Our target was restriction endonuclease subunit S, from the Terrabacteria group.

Target sequence: MNLQKISISYTELPQNWSWVRLNQLCVQDRKIIQPGSHASISLPYLSMEHIESQTGRILRTSSTLVEDEGKSTTFAFNNSHILYGKLRPYLNKVALPDFCGRCTTELIPLLPNPNVSRRYLAWLLRRPETVEFAMKETTGSRMPRANIDKLLLLQVPVPNLIEQQEKLADAMDEQMNSIEHAKKACLEQLTLIDKLLVRLRTDFPLMIE

Starting minibinder sequence: MSKKEKEFVKEAQEILAELLKQEEELKVTLKNPKKMKKDLGGMAKYFEVDEDIETVKELSKMFKESIKKYEKDLDMF

Backbone model:
Amino acid sequence: MNLQKISISYTELPQNWSWVRLNQLCVQDRKIIQPGSHASISLPYLSMEHIESQTGRILRTSSTLVEDEGKSTTFAFNNSHILYGKLRPYLNKVALPDFCGRCTTELIPLLPNPNVSRRYLAWLLRRPETVEFAMKETTGSRMPRANIDKLLLLQVPVPNLIEQQEKLADAMDEQMNSIEHAKKACLEQLTLIDKLLVRLRTDFPLMIE
Amino acid sequence: MSKKEKEFVKEAQEILAELLKQEEELKVTLKNPKKMKKDLGGMAKYFEVDEDIETVKELSKMFKESIKKYEKDLDMF
């Protein structure tokens, strides 16, 4: 195997970009909140169902999140964390909370290192290549779980300056929002067309038959 | 044409106009990924820009086909 052929299969990085392992960009921050503690009752709770696949949107506000009544072990998080869903990595659930809370132990809090954009790192985690890598290292056949230590060995392309990372994250967020808006609009219009077809058949049956 | 038929056709035409407006907005949706492709050059593949462009084009195709089918049904009036 020619090593230069392997190198050529990568797009060359621009000046001031680096290939970096994910464990050089963040650390796991698994701070346990014990069942029965005051925090286990008072902090908002996030589970896997509260995080939208692909986009990472938190589907409910903190004021409407269902309490788990403090009966489960949870991880603490805040607005510096990324919440990575290790359960069924193909669901691609990577959230950026803007509040302090607690989450299921299936959501692994990741804390970005200094000079690493949380938003950019979240997009690196959402890439299909990252999801595929996470799936290759899973345990369990029906309920696969990513091995986070192995996941964090993946090399990813990173602009050296946090400002450049933020600029890319802005572009990626705008693109995600635009596509999601377009999808919703199309689904709404297709529903409207179906309703018109029903009215056509109901109100003007002779024209259809 | 009956009053009922005229009212239906008017309502359908108004909805079709809104559908055409939404289709035009899909062209605006393509601006962002096309700009990213230009700005990122070879790095665009790491951010799935081409897949995003294709997604919007497939949405537009599905939408245009549905509109065309519906326009054909409305021509019966």

Every structure and binding outcome here was computed from a model, not measured.

## Round 1: Glu48→Ile

We began in a binder loop, where Glu48 rested against the target's Pro128. With Glu48→Ile, the design ranked far below the running best, our starting sequence, in predicted binding. It could not be placed reliably on the target, so we could only guess that the loop preferred a flexible, charged side chain to a branched, oily one.

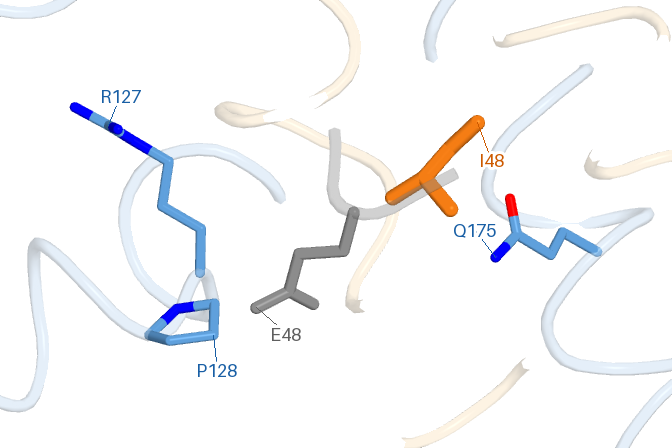
Binder edit Glu48→Ile, with the old side chain in gray, the new one in orange, and target residues Arg127, Pro128 and Gln175 in blue. Only one of the repeated predictions is pictured each time, with dashes for its possible hydrogen bonds; the text counts only contacts that most of the models share.

## Round 2: Phe77→Asn

The binder's last residue, Phe77, lay against the target's Leu200, Phe204 and Met207. Phe77→Asn was predicted to make the binder far less sticky. No dependable arrangement emerged, but a small amide was probably a poor partner for that hydrophobic patch.

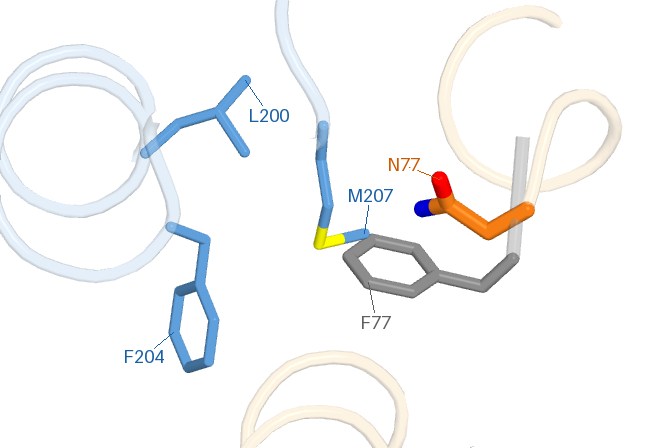
Phe77→Asn, with target residues Leu200, Phe204 and Met207.

## Round 3: Asn32→Leu

In the binder's first helix, Asn32 touched the target's Glu174 and hydrogen-bonded to its Ser178. With Asn32→Leu in place, modelled engagement of the target was far worse than for the running best. The new contacts were uncertain. Leucine's side chain cannot form a hydrogen bond, which may have mattered among these polar neighbours.

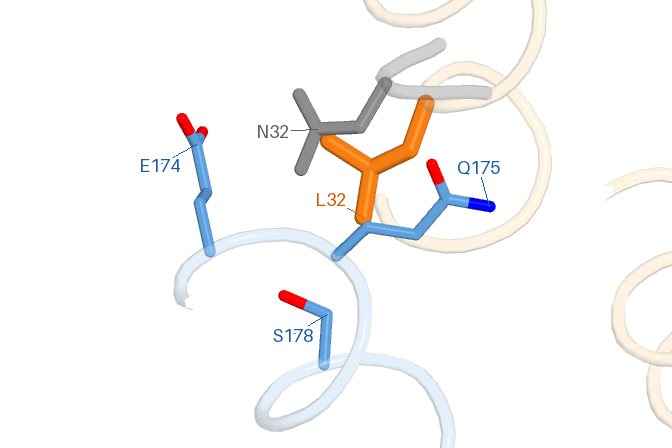
Asn32→Leu, with target residues Glu174, Gln175 and Ser178.

## Round 4: Glu5→Lys

Near the start of that helix, the binder's Glu5 leaned on the target's Phe204. Glu5→Lys put the design far below the running best as a predicted binder. Its position on the target was unresolved. Perhaps a full positive charge was unwelcome in a stretch of binder already rich in lysine.

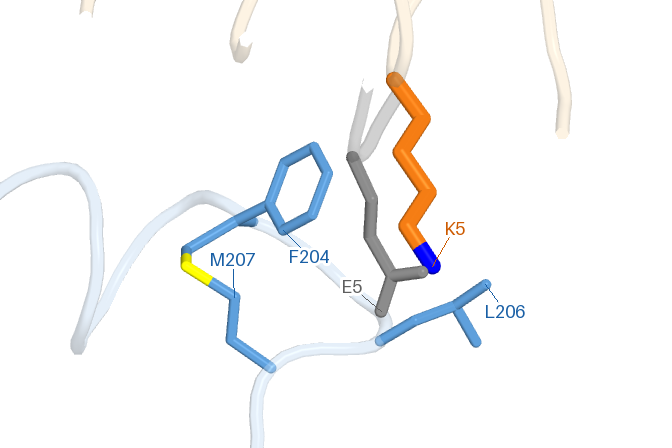
Glu5→Lys, with target residues Phe204, Leu206 and Met207.

## Round 5: Leu26→Trp

Further along the first helix, the binder's Leu26 met the target's Cys186. Leu26→Trp rendered the binder far less sticky in the prediction. There was no trustworthy structure to inspect, though tryptophan's double ring may have been too bulky to fit between the helices.

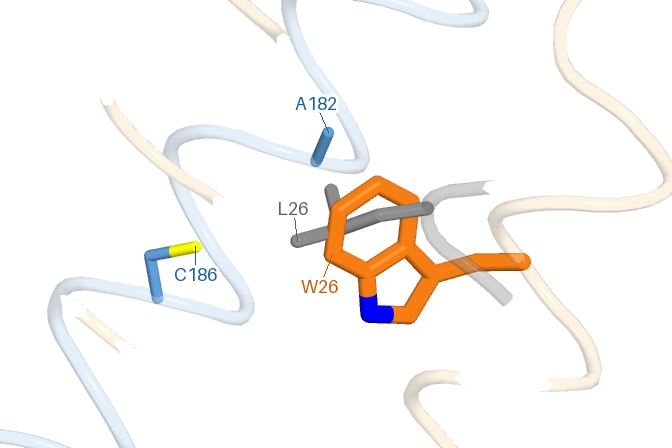
The Leu26→Trp variant laid onto the earlier design's pose, with target residues Ala182 and Cys186.

## Round 6: Phe63→Ser

From the binder's third helix, Phe63 pressed against the target's Cys186 and Gln189. With Phe63→Ser, the target was expected to be engaged far less well than by the running best. The model left the geometry in doubt. Trading a large ring for a small polar group plausibly left a gap in the packing.

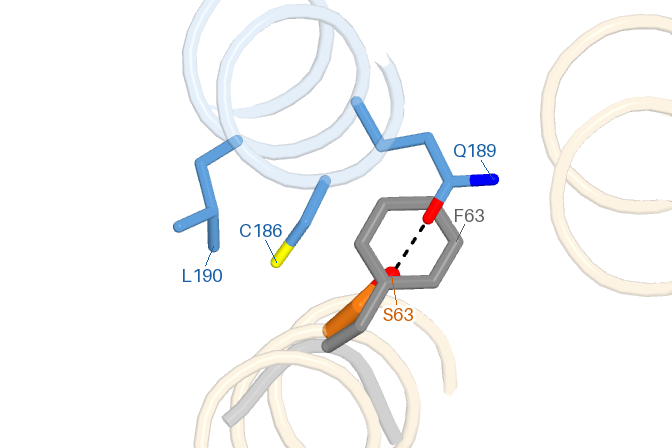
Phe63→Ser, with target residues Cys186, Gln189 and Leu190.

## Round 7: Met36→Glu

Back in the first helix, the binder's Met36 nestled against the target's Ala171, Met172 and Gln175. With Met36→Glu, predicted binding fell far below that of the running best. No clear binding mode remained, possibly because burying a charge beside alanine and methionine was too costly.

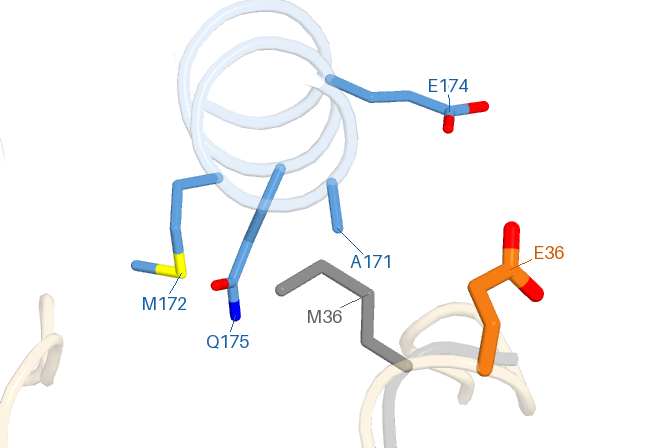
Met36→Glu, with target residues Ala171, Met172, Glu174 and Gln175.

## Round 8: Phe77→Ile

We returned to the binder's Phe77 and its target partners Leu200, Phe204 and Met207. Phe77→Ile was computed to leave the binder less sticky, a milder loss than with asparagine. Placement was again uncertain. Staying hydrophobic seemed insufficient, so the ring's size or flat shape probably counted.

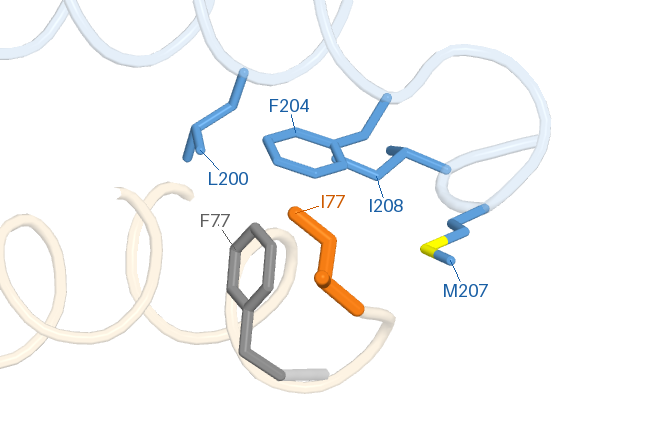
Phe77→Ile, with target residues Leu200, Phe204, Met207 and Ile208.

## Round 9: Asp52→Phe

Asp52, in the binder's third helix, sat against the target's Gln175 and Ile179. With Asp52→Phe in place, predicted engagement was far poorer than for the running best, still the starting design. The contacts could not be read with confidence, but a large ring may have crowded a site suited to something short and polar.

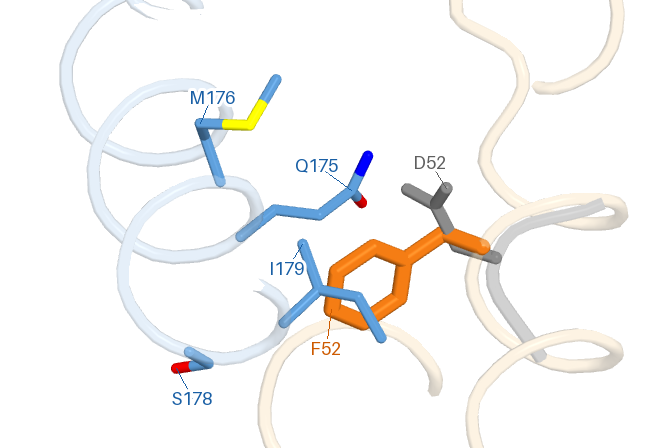
Asp52→Phe, with target residues Gln175, Met176, Ser178 and Ile179.

## Round 10: Pro33→Ala

The binder's Pro33 lay within the first helix, touching the target's Gln175. With Pro33→Ala, the design ranked far above the running best in predicted binding, and the edit was carried forward.

Alanine only grazed the target's Gln175, but the binder's Asp52 gained a hydrogen bond to that residue, while the binder's Leu26 lost contact with the target's Cys186. Proline lacks the backbone amide hydrogen that helices use for bonding, so alanine probably helped by allowing a more regular helix.

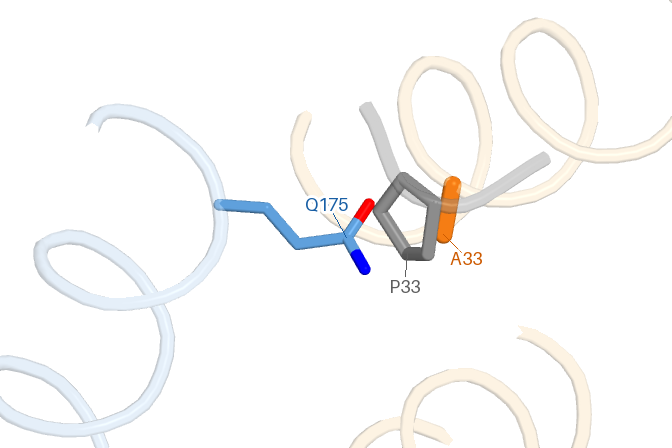
Pro33→Ala, with target residue Gln175.

## Round 11: Met43→Leu

In the binder's second helix, Met43 fitted among the target's Leu13, Pro14, Trp17 and Pro157. Met43→Leu made the binder stickier in the model, and this became the running best.

Leucine kept those partners and reached the target's Thr11. The binder's Tyr46 traded packing against the target's Trp19 for its Leu124 and Arg127, and the binder's Thr29 gained a hydrogen bond to the target's Ser178. Leucine, hydrophobic like methionine but less flexible, may have seated this helix more firmly.

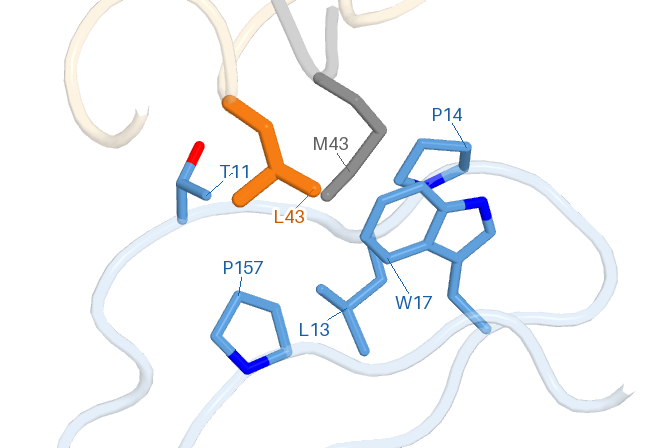
Met43→Leu, with target residues Thr11, Leu13, Pro14, Trp17 and Pro157.

## Round 12: Glu18→His

Glu18, in the binder's first helix, just brushed the target's Gln189. With Glu18→His, the target was predicted to be engaged about as well as by the running best, so glutamate stayed. Histidine made the same faint contact, suggesting that neither side chain contributed much.

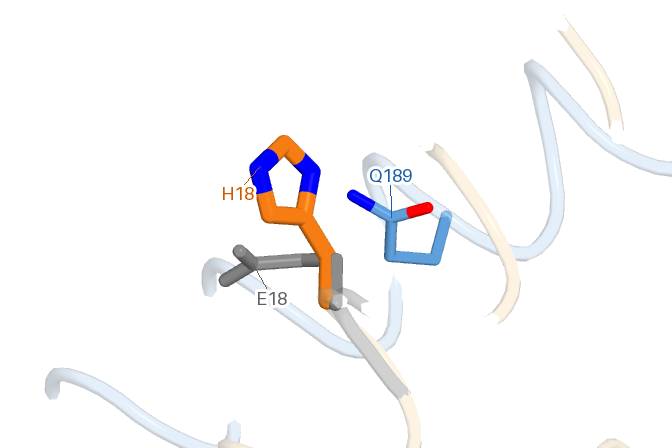
Glu18→His, with target residue Gln189.

## Round 13: Phe8→Leu

Earlier in that helix, the binder's Phe8 spanned the target's Leu196, Arg199, Leu200 and Phe204. With Phe8→Leu, the design ranked alongside the running best as a predicted binder, and the edit was not kept.

Leucine held on to only the target's Arg199 and Leu200. Salt bridges from the binder's Lys4 and Glu11 to the target's Asp203 and Arg199, respectively, disappeared, and that lysine came near the like-charged arginine. New packing of the binder's Val9 on the target's Leu200, and of the binder's Ile15 on the target's Gln189, may have compensated.

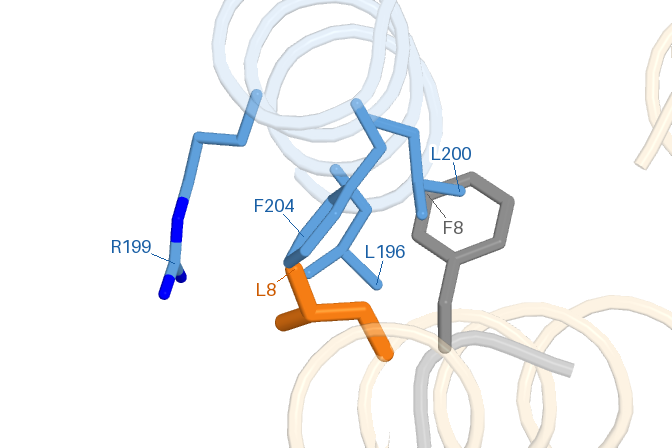
Phe8→Leu, with target residues Leu196, Arg199, Leu200 and Phe204.

## Round 14: Phe77→Gln

In the running best, the binder's terminal Phe77 now touched the target's Leu200 and Met207. Phe77→Gln left the binder less sticky, according to the prediction. Glutamine found no lasting partner, and the binder's Lys4 lost its salt bridge to the target's Asp203. Like asparagine and isoleucine, glutamine apparently could not replace the ring on this patch.

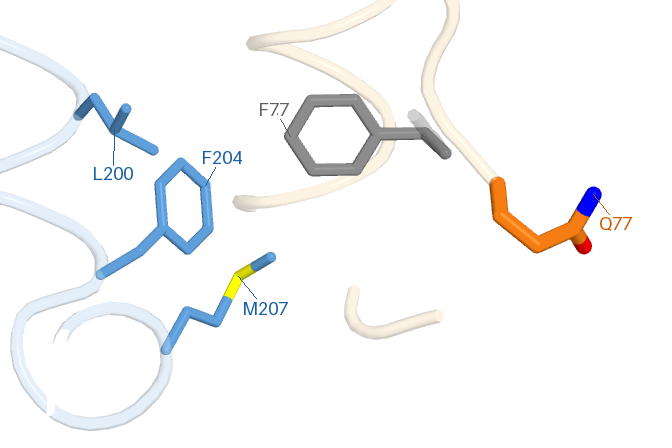
Phe77→Gln, with target residues Leu200, Phe204 and Met207.

## Round 15: Ser66→Trp

Ser66, in the binder's third helix, had no consistent contact with the target. With Ser66→Trp in place, computed engagement roughly matched the running best, which stayed unchanged. Tryptophan reached the target's Cys186, Gln189, Leu190 and Ile193, but the binder's Phe77 came away from the target's Leu200. The gain in one place may have been cancelled in another.

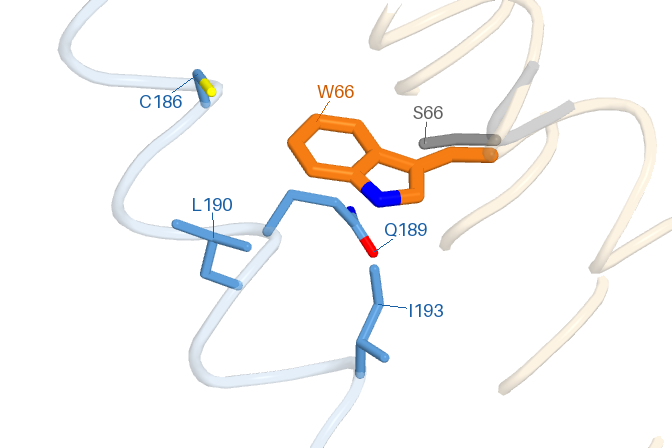
Ser66→Trp, with target residues Cys186, Gln189, Leu190 and Ile193.

## Round 16: Glu5→His

The binder's Glu5 still rested on the target's Phe204. Glu5→His ranked about level with the running best in predicted binding and was not adopted. Histidine preserved that contact. The binder's Phe63 picked up the target's Ala182, while the binder's Lys4 lost its bridge to the target's Asp203. Mostly neutral histidine may have been easier to accommodate than lysine, although the two were tried in different backgrounds.

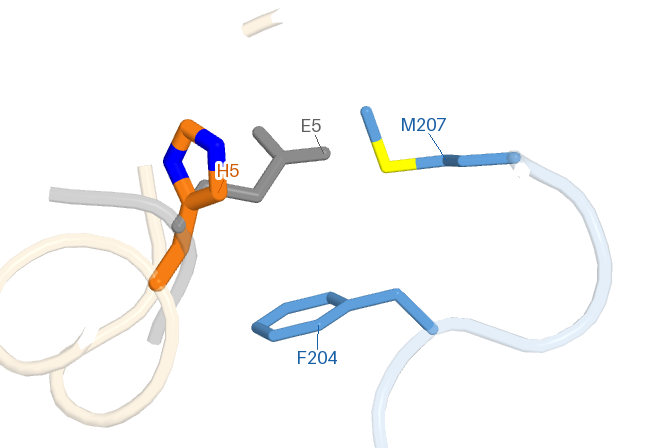
Glu5→His, with target residues Phe204 and Met207.

## Round 17: Asp73→Ile

Late in the binder's third helix, Asp73 had originally touched the target's Leu197, but by now had no stable partner there. Asp73→Ile was predicted to render the binder stickier, and it joined the running best.

Isoleucine only skimmed the target's Ile193 and Leu197. However, the binder's Tyr70 gained packing and a hydrogen bond with the target's Gln189, and the binder's Leu59 met the target's Ala182. Removing a charge beside a hydrophobic surface probably let the helix settle better.

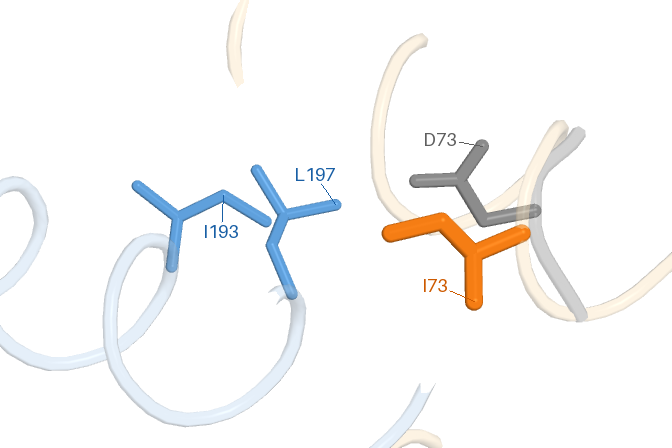
Asp73→Ile, with target residues Ile193 and Leu197.

## Round 18: Phe47→Leu

From the second helix, the binder's Phe47 reached the target's Trp17, Tyr120, Arg127, Leu168 and Met172. With Phe47→Leu, the target was predicted to be engaged far worse than by the running best. Leucine still touched the target's Leu168 and Met172 and made a backbone hydrogen bond to its Arg127, but lost its Trp17 and Tyr120. The ring was probably needed to reach those aromatic neighbours.

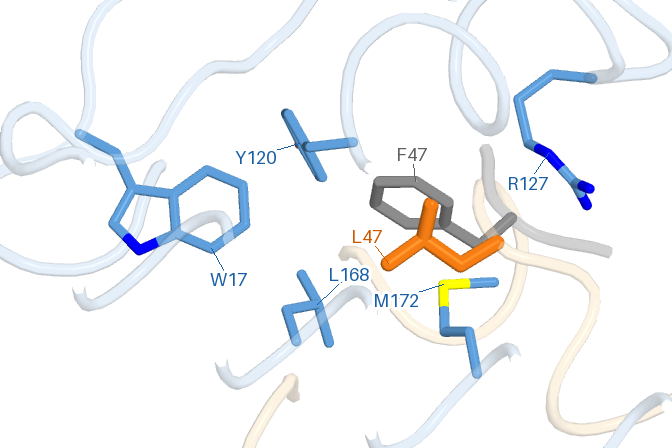
Phe47→Leu, with target residues Trp17, Tyr120, Arg127, Leu168 and Met172.

## What the predictions favored

The best design overall carried Pro33→Ala + Met43→Leu + Asp73→Ile. It ranked far above the start in predicted binding, with a confidently modelled interface.

Final sequence: MSKKEKEFVKEAQEILAELLKQEEELKVTLKNAKKMKKDLGGLAKYFEVDEDIETVKELSKMFKESIKKYEKILDMF

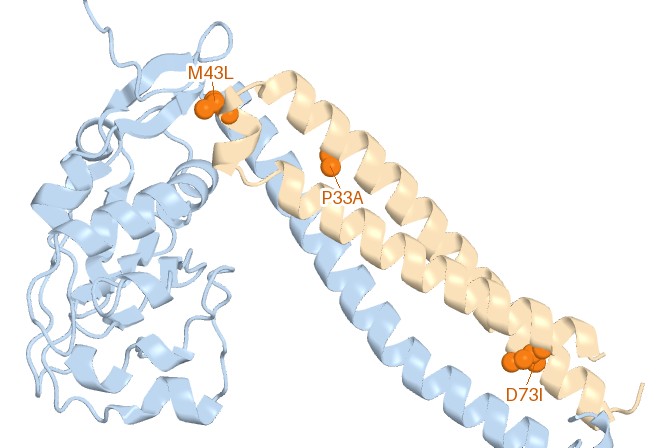
The whole final complex, with the target in pale blue, the binder in pale orange, and the side chains changed from the start as orange spheres.

So what did this target want? The predictions favored aromatic rings at binder position 47, against the target's Trp17 and Tyr120, and at binder position 77, against its Leu200, Phe204 and Met207. They also favored hydrophobic packing from the binder's Leu26, Met36, Leu43 and Phe63. Small polar side chains were preferred at binder positions 32 and 52, the latter hydrogen-bonding to the target's Gln175. The binder's helix-friendly Ala33 and uncharged Ile73 seemed to help mainly through contacts made elsewhere.

On the binder, the predictions argued against proline at 33, lysine at 5, a negative charge at 36 or 73, and bulky rings at 26 or 52. They also discouraged giving up the rings at 47, 63 or 77, or putting isoleucine in place of Glu48, which formed a salt bridge with the target's Arg127 in the final model. Binder positions 8, 18 and 66 tolerated the edits tried, but touching more of the target did not by itself improve predicted binding.